Reading a Helical Binder Against a HEAT Repeat Protein, One Edit at a Time

The target is a HEAT repeat domain-containing protein from Candidatus Lokiarchaeota archaeon, and the sequence here may be only one domain of it. The structures below are computer models, and every verdict on binding is computed from them; nothing was measured.

Target sequence: MTEEKSRDADFNELIKDMFHAEEWKERAEAVRTLGFMQDGRVVNLMVKALKKEKEFNVINRLIEALGRIGNPKATRAILDKLKIEQGKDHPNKYRIIAIIESLMRIKDKRALAYIGHFLNSNDDELKDLAKQAFDTIEPNWREILEKEKREKNLEEIFGKI

The binder is a minibinder of 84 residues.

Starting binder: MSDDDDDDDEDDEEFSNLFHMVGQRLQEIIESHEDEDDSKTWILIAMLVFQFGDIQKKFKKSDSKESKREAIKELKKLHKVVQR

Modelled complex:
């Protein structure tokens, strides 16, 4: 087996482990390894795994890995996890931090609509993280907002959306 | 027993129903712009979501009927904005 074919066999085995390893820790390790490889082939497969996975810790590892890969194709799936978490009586803060950090790495502007909720959070850590996320994803966000407020009334601004 | 308990329940129910409607409309706005890559559009949508959350925070912090009614007024204004 050539070196390139050995890497493909290793990649395929990691994909099998991510979906099918019986122990959650083995699935999580496969996810972690695949995320560090930053192989473009993995994003759609990880999105599929994220939708199917039920183990709390593996879901977090998938969110982190997708953020490390940085492909906007993952944005919707990660945002769906945020929406689910925010619908709970007691949202898990660790999950929310993992989601926002992952979205910051992806830098998809669509995430701003959902992260904006946390700009007025009672939790100072989440509030600060949300501000950091806005600065990272769209560095000019304050200037954009101030210009729109000055040049247009609020009803005119929001009526165009 | 407080004579204001029934009025507080009505304000809570009114706020909850209106909040749900505005939240659904905001989700529809987000979904209708899913393919948009314009920064201005997404910043403006984010500010709608921020206002939505700020109104909820004000309502939850409210310790008077007057402040609850003010939060409901703000939510009604936001509702008008997102209905267009």
């Amino acid at each position: 087996m050539t070196e390139e074919k050995s890497r493909d066999a290793d990649f395929n085995e990691l994909i099998k482990d991510m979906f099918h390893a019986e122990e959650w820790k083995e699935r999580a390790e496969a996810v972690r390894t695949l995320g560090f490889m930053q192989d473009g082939r993995v994003v759609n497969l990880m999105v599929k795994a994220l939708k199917k996975e039920k183990e709390f810790n593996v879901i977090n590892r998938l969110i982190e890995a997708l953020g490390r890969i940085g492909n906007p194709k993952a944005t919707r799936a990660i945002l769906d996890k945020l929406k689910i978490e925010q619908g709970k009586d007691h949202p898990n803060k660790y999950r929310i931090i993992a989601i926002i950090e992952s979205l910051m790495r992806i830098k998809d502007k669509r995430a701003l609509a959902y992260i904006g909720h946390f700009l007025n959070s009672n939790d100072d850590e989440l509030k600060d993280l949300a501000k950091q996320a806005f600065d990272t994803i769209e560095p000019n966000w304050r200037e954009i907002l101030e210009k729109e407020k000055r040049e247009k009334n609020l009803e005119e601004i929001f009526g165009k959306i | 027993m407080s004579d204001d308990d029934d009025d507080d329940d009505e304000d809570d129910e009114e706020f909850s129903n209106l909040f749900h409607m505005v939240g659904q409309r905001l989700q529809e706005i987000i979904e209708s712009h899913e393919d948009e890559d314009d920064s201005k559009t997404w910043i403006l949508i984010a500010m709608l979501v921020f206002q939505f959350g700020d109104i909820q925070k004000k309502f939850k912090k409210s310790d008077s009927k007057e402040s609850k009614r003010e939060a409901i007024k703000e939510l009604k204004k936001l509702h008008k904005v997102v209905q267009r």

How does this starting design sit? In the model, two of its helices face the target. Helix 1 brings Q27 and I30 to the target's Y114, and E34 to the target's R76 and R110. Helix 2 does most of the work. Its W42 lies over K109, R110 and A113 of the target, its I43 and M47 reach a greasy patch that includes W141, I144 and L145, and its K57 hydrogen-bonds at the loop holding N120 and N122. Helix 3 has no steady contact. Each step below alters the working design, the best version so far, and is judged against it.

1. Rate L48P, an edit in the middle of binder helix 2, as a modification to the binder's binding. Prediction: harmful, most likely, and by a wide margin, so the edit is dropped. L48 rests against the target's F158. With P48, the model no longer places this residue dependably against the target. A likely reason is that proline tends to disrupt a helix, and helix 2 carries most of the interface.

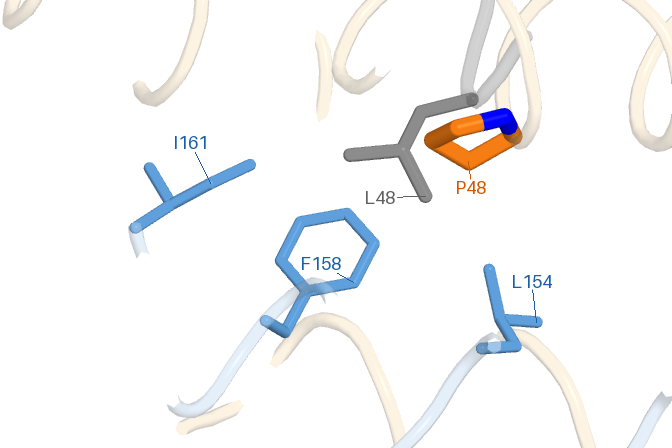
Binder edit L48P near target residues L154, F158 and I161, with the old side chain in gray, the new one in orange and the target in blue. Only one of the repeated predictions is pictured each time, with dashes for its possible hydrogen bonds; the text follows the consensus of the predictions, so the two can differ.

2. Take E34G, on helix 1, together with K57S, towards the far end of helix 2. Does this variant bind the target less or more avidly than the working design? Prediction: about equally avidly, so neither edit is kept. E34 forms salt bridges with the target's R76 and R110; G34 offers only a hydrogen bond from its own backbone to R110. K57 hydrogen-bonds to N122 and to the backbone of N120, while S57 finds no steady partner. Why losing these contacts costs so little is not clear from the model.

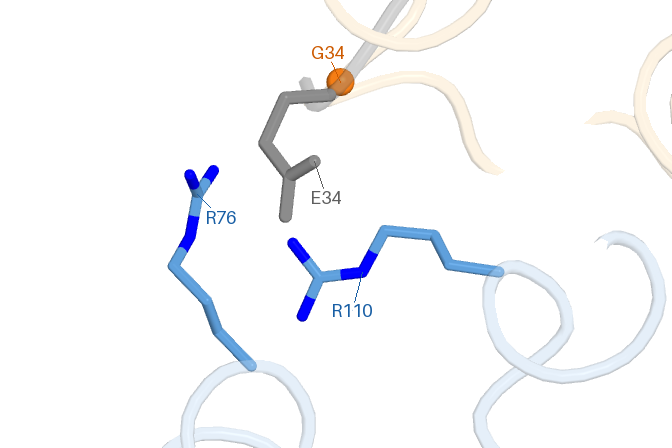
Binder edit E34G near target residues R76 and R110.

3. Does the binder bind the target better with I30N on helix 1 and W42D on helix 2? Prediction: no, worse, and the working design stands. I30 packs on the target's Y114, and W42 covers K109, R110 and A113. Neither N30 nor D42 is placed reliably in the new model. Both edits swap a greasy side chain for a polar or charged one, which probably weakens packing, but this pair cannot say which edit matters more.

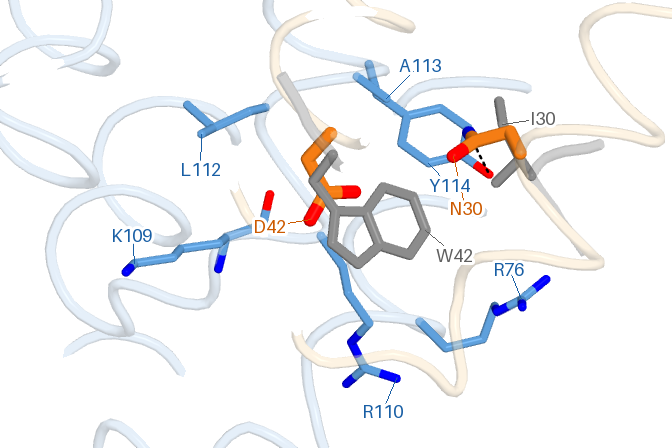
Binder edits I30N and W42D near target residues R76, K109, R110, L112, A113 and Y114.

4. Evaluate how I30P, on helix 1, and R84N, at the binder's last residue, affect this binder compared with the working design. Prediction: the variant probably matches it, and the edits are not carried forward. P30 still packs on the target's Y114, as I30 does, and residue 84 has no steady contact before or after. The binder's I45 also comes to rest on A113. Proline is still a nonpolar side chain, which may be why the contact with Y114 survives.

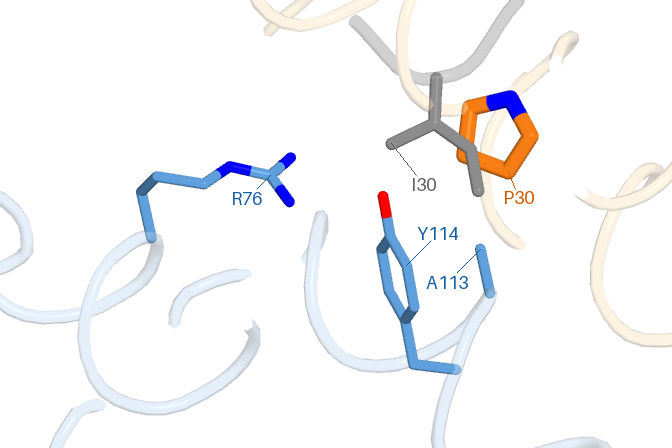
Binder edit I30P near target residues R76, A113 and Y114.

5. What is the likely effect of W42D alone, on helix 2? Prediction: likely a large loss in binding, so W42 stays. The tryptophan spreads over K109, R110 and A113 of the target, and D42 has no dependable position there. Aspartate's negative charge might look attractive beside a lysine and an arginine, yet it does not rescue the variant. The inference is that this spot needs a broad aromatic surface more than it needs charge.

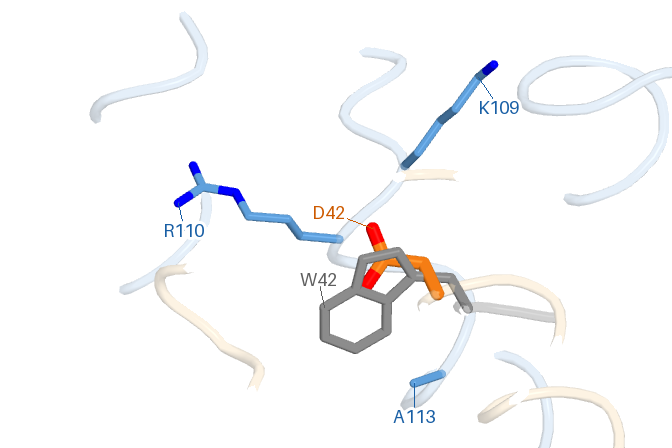
Binder edit W42D near target residues K109, R110 and A113.

6. Rate F50M, on helix 2, as a modification to the binder's binding. Prediction: neutral, most likely, and F50 remains. M50 packs on the target's L119 and N120 just as F50 does, and its backbone adds a hydrogen bond to N120. Elsewhere the binder's A46 loses its packing on L112, and M47 loses its packing on F158. One large nonpolar side chain replaces another, which may explain the even result.

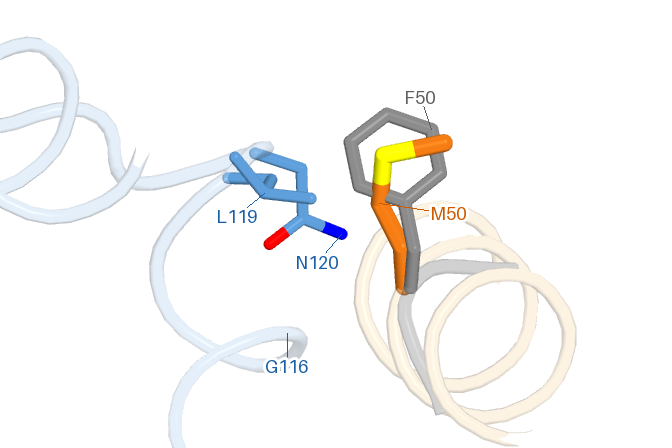
Binder edit F50M near target residues G116, L119 and N120.

7. Now pair M21K, on helix 1, with D54A, on helix 2. Does the variant bind the target less or more avidly than the working design? Prediction: more avidly, so both edits are carried forward. Residue 21 has no steady target contact either way, and residue 54 only grazes N120 before and after. The binder's R84 gains a hydrogen bond to the backbone of K152, while E34 loses its salt bridge with R110. These contacts do not explain the gain, and the two edits cannot be separated.

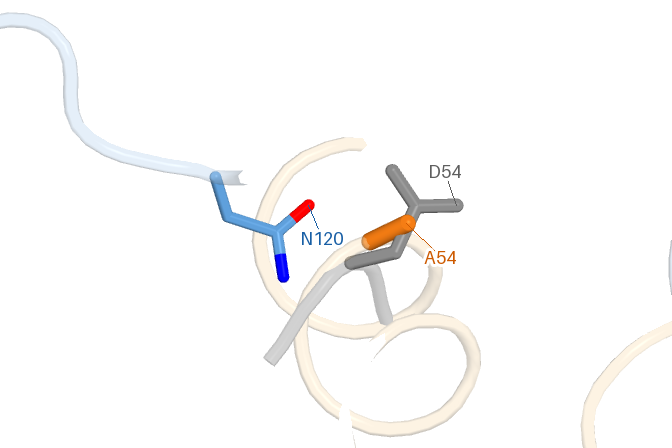
Binder edit D54A near target residue N120.

8. Does the binder bind the target better with A46G and F50A, both on helix 2? Prediction: yes, better, and both edits join the working design. A46 packs on the target's L112 and F134; G46 merely skims that area. F50 packs on L119, N120 and I161, whereas A50 keeps only L119, along with its backbone hydrogen bond to N120. In return, the binder's K40 forms a salt bridge with E148 and I45 packs on A113. Perhaps the smaller side chains let the helix settle differently, but credit belongs to the pair.

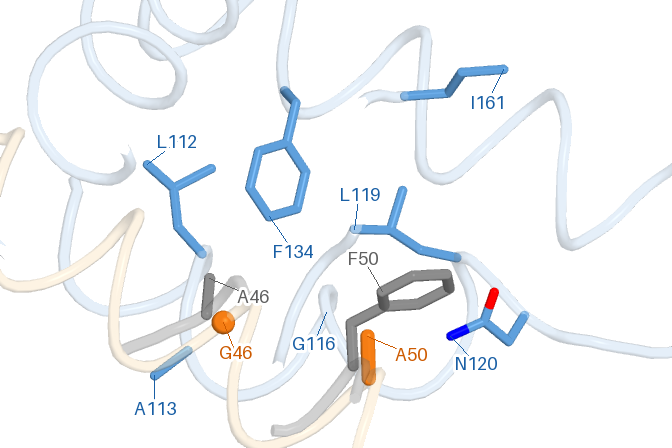
Binder edits A46G and F50A near target residues L112, A113, G116, L119, N120, F134 and I161.

9. Evaluate how L78Q, on helix 3, and R84K, at the binder's end, affect this binder compared with the working design. Prediction: the variant probably underperforms it, and the edits are dropped. Residue 78 has only a glancing contact with the target's I157 in both versions, and residue 84 has no steady one. The changes appear elsewhere: K40 loses its salt bridge with E148, and A54 its packing on N120. Losing that charge pairing may contribute, though the model does not show how these edits would cause it.

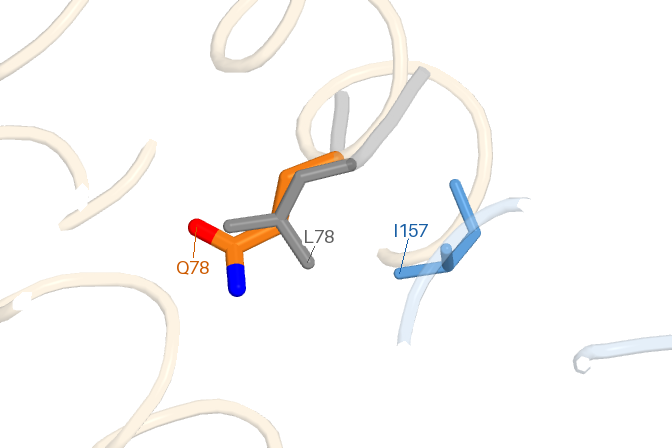
Binder edit L78Q near target residue I157.

10. What is the likely effect of L44Q and K61S, both on helix 2? Prediction: likely a loss in binding, so the working design is unchanged. L44 packs on the target's E148; Q44 does too, and adds a hydrogen bond to it. K61 just brushes N122, and S61 has no steady contact. On contacts alone, position 44 seems improved, so they do not account for the loss.

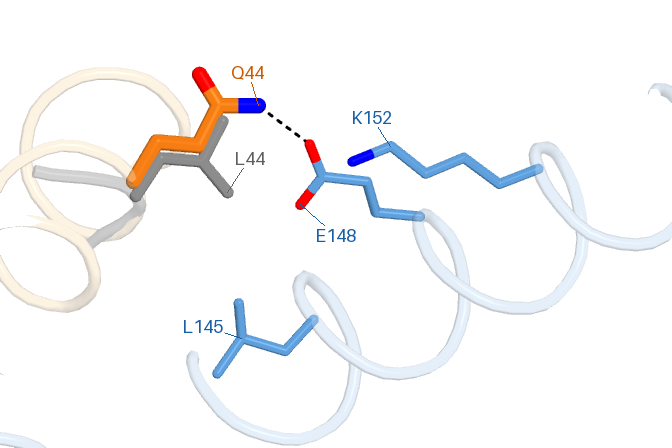
Binder edit L44Q near target residues L145, E148 and K152.

11. Rate L44Q combined with A50S, again on helix 2, as a modification to the binder's binding. Prediction: harmful, most likely, and neither edit is kept. Q44 again hydrogen-bonds to the target's E148. A50 packs on L119 and hydrogen-bonds to N120 through its backbone; S50 turns instead to G116 and N120 with hydrogen bonds, and its packing on L119 goes. K40 also loses its salt bridge with E148. Trading greasy contact for polar contact may be a poor bargain here, but the pair leaves the blame shared.

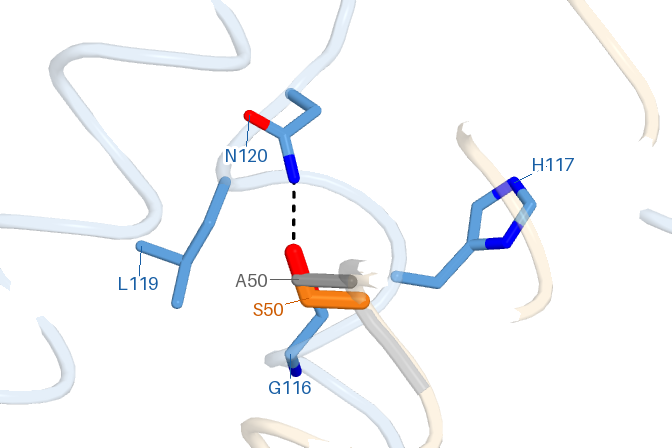
Binder edit A50S near target residues G116, H117, L119 and N120.

12. Consider E34M, on helix 1, with V49S, on helix 2. Does this variant bind the target less or more avidly than the working design? Prediction: more avidly, and both edits are carried forward. E34 has a salt bridge with the target's R76; M34 packs on R110 and hydrogen-bonds to it through its backbone. The binder's E31 now pairs with R76 instead. V49 packs on H117, while S49 keeps that contact, adds G116 and hydrogen-bonds to the backbone of A113. Serine's small polar side chain plausibly suits this spot, though the gain belongs to both edits together.

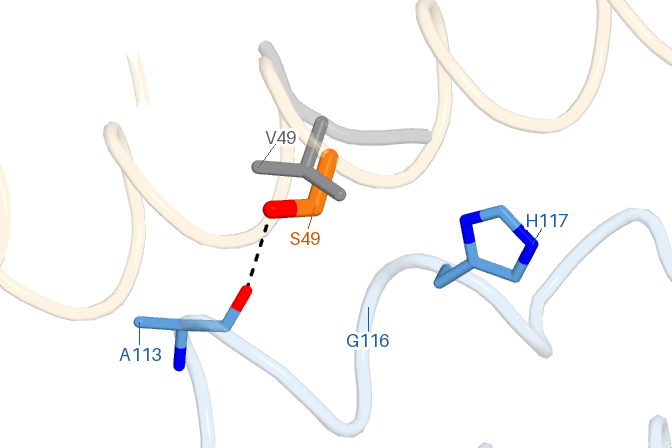
Binder edit V49S near target residues A113, G116 and H117.

13. Does the binder bind the target better with E31S, on helix 1, and S49Q, on helix 2? Prediction: no, much worse, so E31 and S49 stay. E31 holds a salt bridge with the target's R76, and S31 has no steady contact. S49 hydrogen-bonds to the backbone of A113 and packs on G116 and H117; Q49 keeps only H117. Q27 and K40 also lose their polar contacts with Y114 and E148. The lost charge pairing and the bulkier residue 49 are both plausible culprits, and this step cannot choose between them.

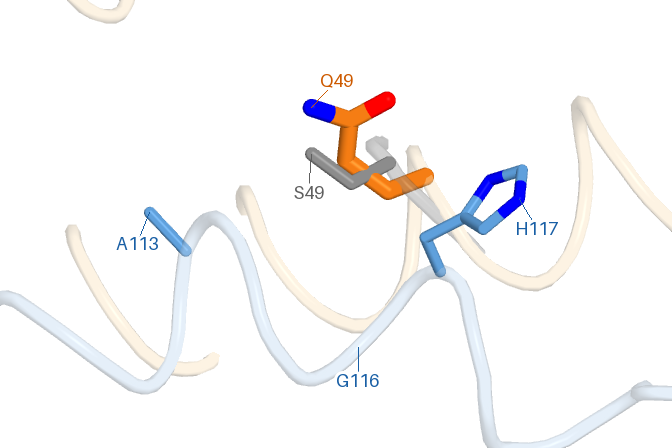
Binder edit S49Q near target residues A113, G116 and H117.

14. Evaluate how K57D, towards the far end of helix 2, affects this binder compared with the working design. Prediction: it probably outperforms it, and D57 is carried forward. K57 hydrogen-bonds to N122 and to the backbone of N120. D57 hydrogen-bonds to the backbone of N122 and still packs on that residue. Nearby, the binder's Q56 gains a hydrogen bond to H117, and the backbone of A50 now bonds with that of G116. This edit stands alone, so the predicted gain is its own; a short, charged side chain may simply suit this polar loop.

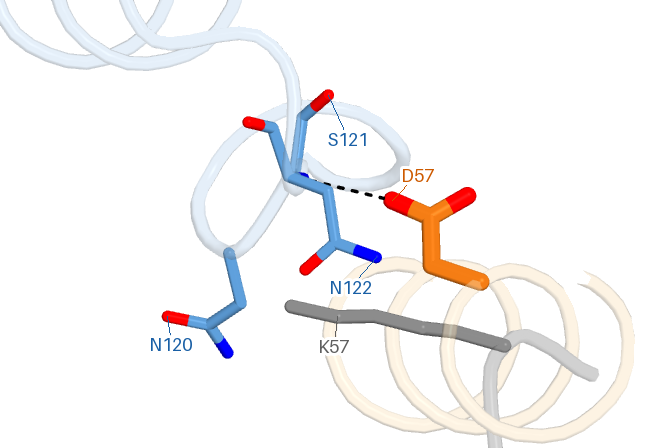
Binder edit K57D near target residues N120, S121 and N122.

15. What is the likely effect of I43V, on helix 2, and K80A, on helix 3? Prediction: likely no real change, so the working design keeps I43 and K80. I43 packs on the target's W141 and I144; V43 does the same and also touches E138 and L145. Residue 80 has no steady contact in either version, and S49 loses its packing on H117. Valine and isoleucine are both greasy and similar in shape, which fits an even result.

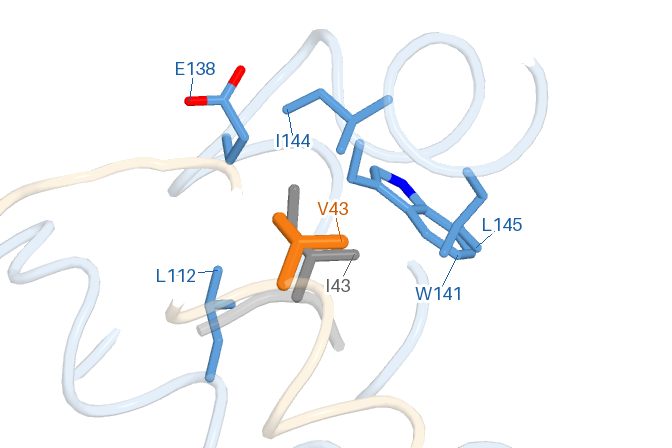
Binder edit I43V near target residues L112, E138, W141, I144 and L145.

The best design overall is therefore the one reached with K57D. It carries M21K, D54A, A46G, F50A, E34M, V49S and K57D, and it is predicted to bind far better than the starting design.

Final binder: MSDDDDDDDEDDEEFSNLFHKVGQRLQEIIESHMDEDDSKTWILIGMLSAQFGAIQDKFKKSDSKESKREAIKELKKLHKVVQR

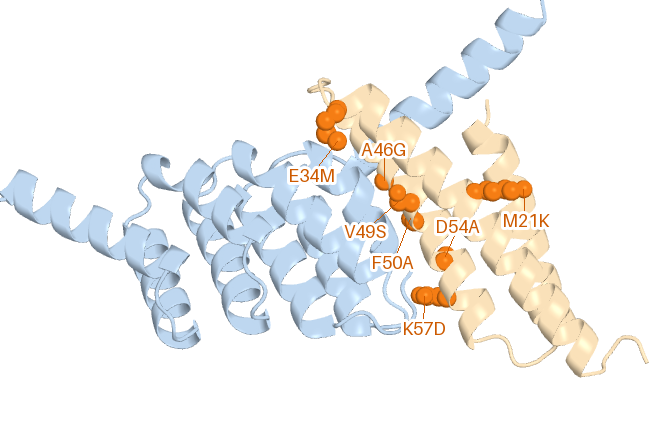
The whole final complex, with the target in pale blue, the binder in pale orange and the side chains that differ from the start as orange spheres.

So what does this target want from a binder? The predictions favor a long, intact helix 2 with a broad aromatic at position 42, lying over the target's K109, R110 and A113. W42D is the clearest warning: alone it is predicted to cost a great deal. Position 43 wants a greasy branched side chain against W141 and I144, and valine seems to serve as well as isoleucine. Position 30 also sits in a greasy contact, with Y114, though its one polar replacement came alongside W42D.

Where helix 2 runs close to G116 and L119, small residues are favored: G46, A50 and S49 all arrived in improved pairs, so their separate shares are unknown. Position 57, facing the loop at N122, favors aspartate, and that gain was isolated. On helix 1, E31 appears valuable for its pairing with R76, while M34 can replace a glutamate once E31 takes over that role.

What should be avoided? Proline at position 48 is the plainest case. Glutamine at 44 appeared in two losing pairs despite its extra hydrogen bond to E148, so it is suspect, not proven harmful. The same doubt covers glutamine at 49 and serine at 31, which failed together. A new hydrogen bond, then, is not by itself a sign of a better predicted binder.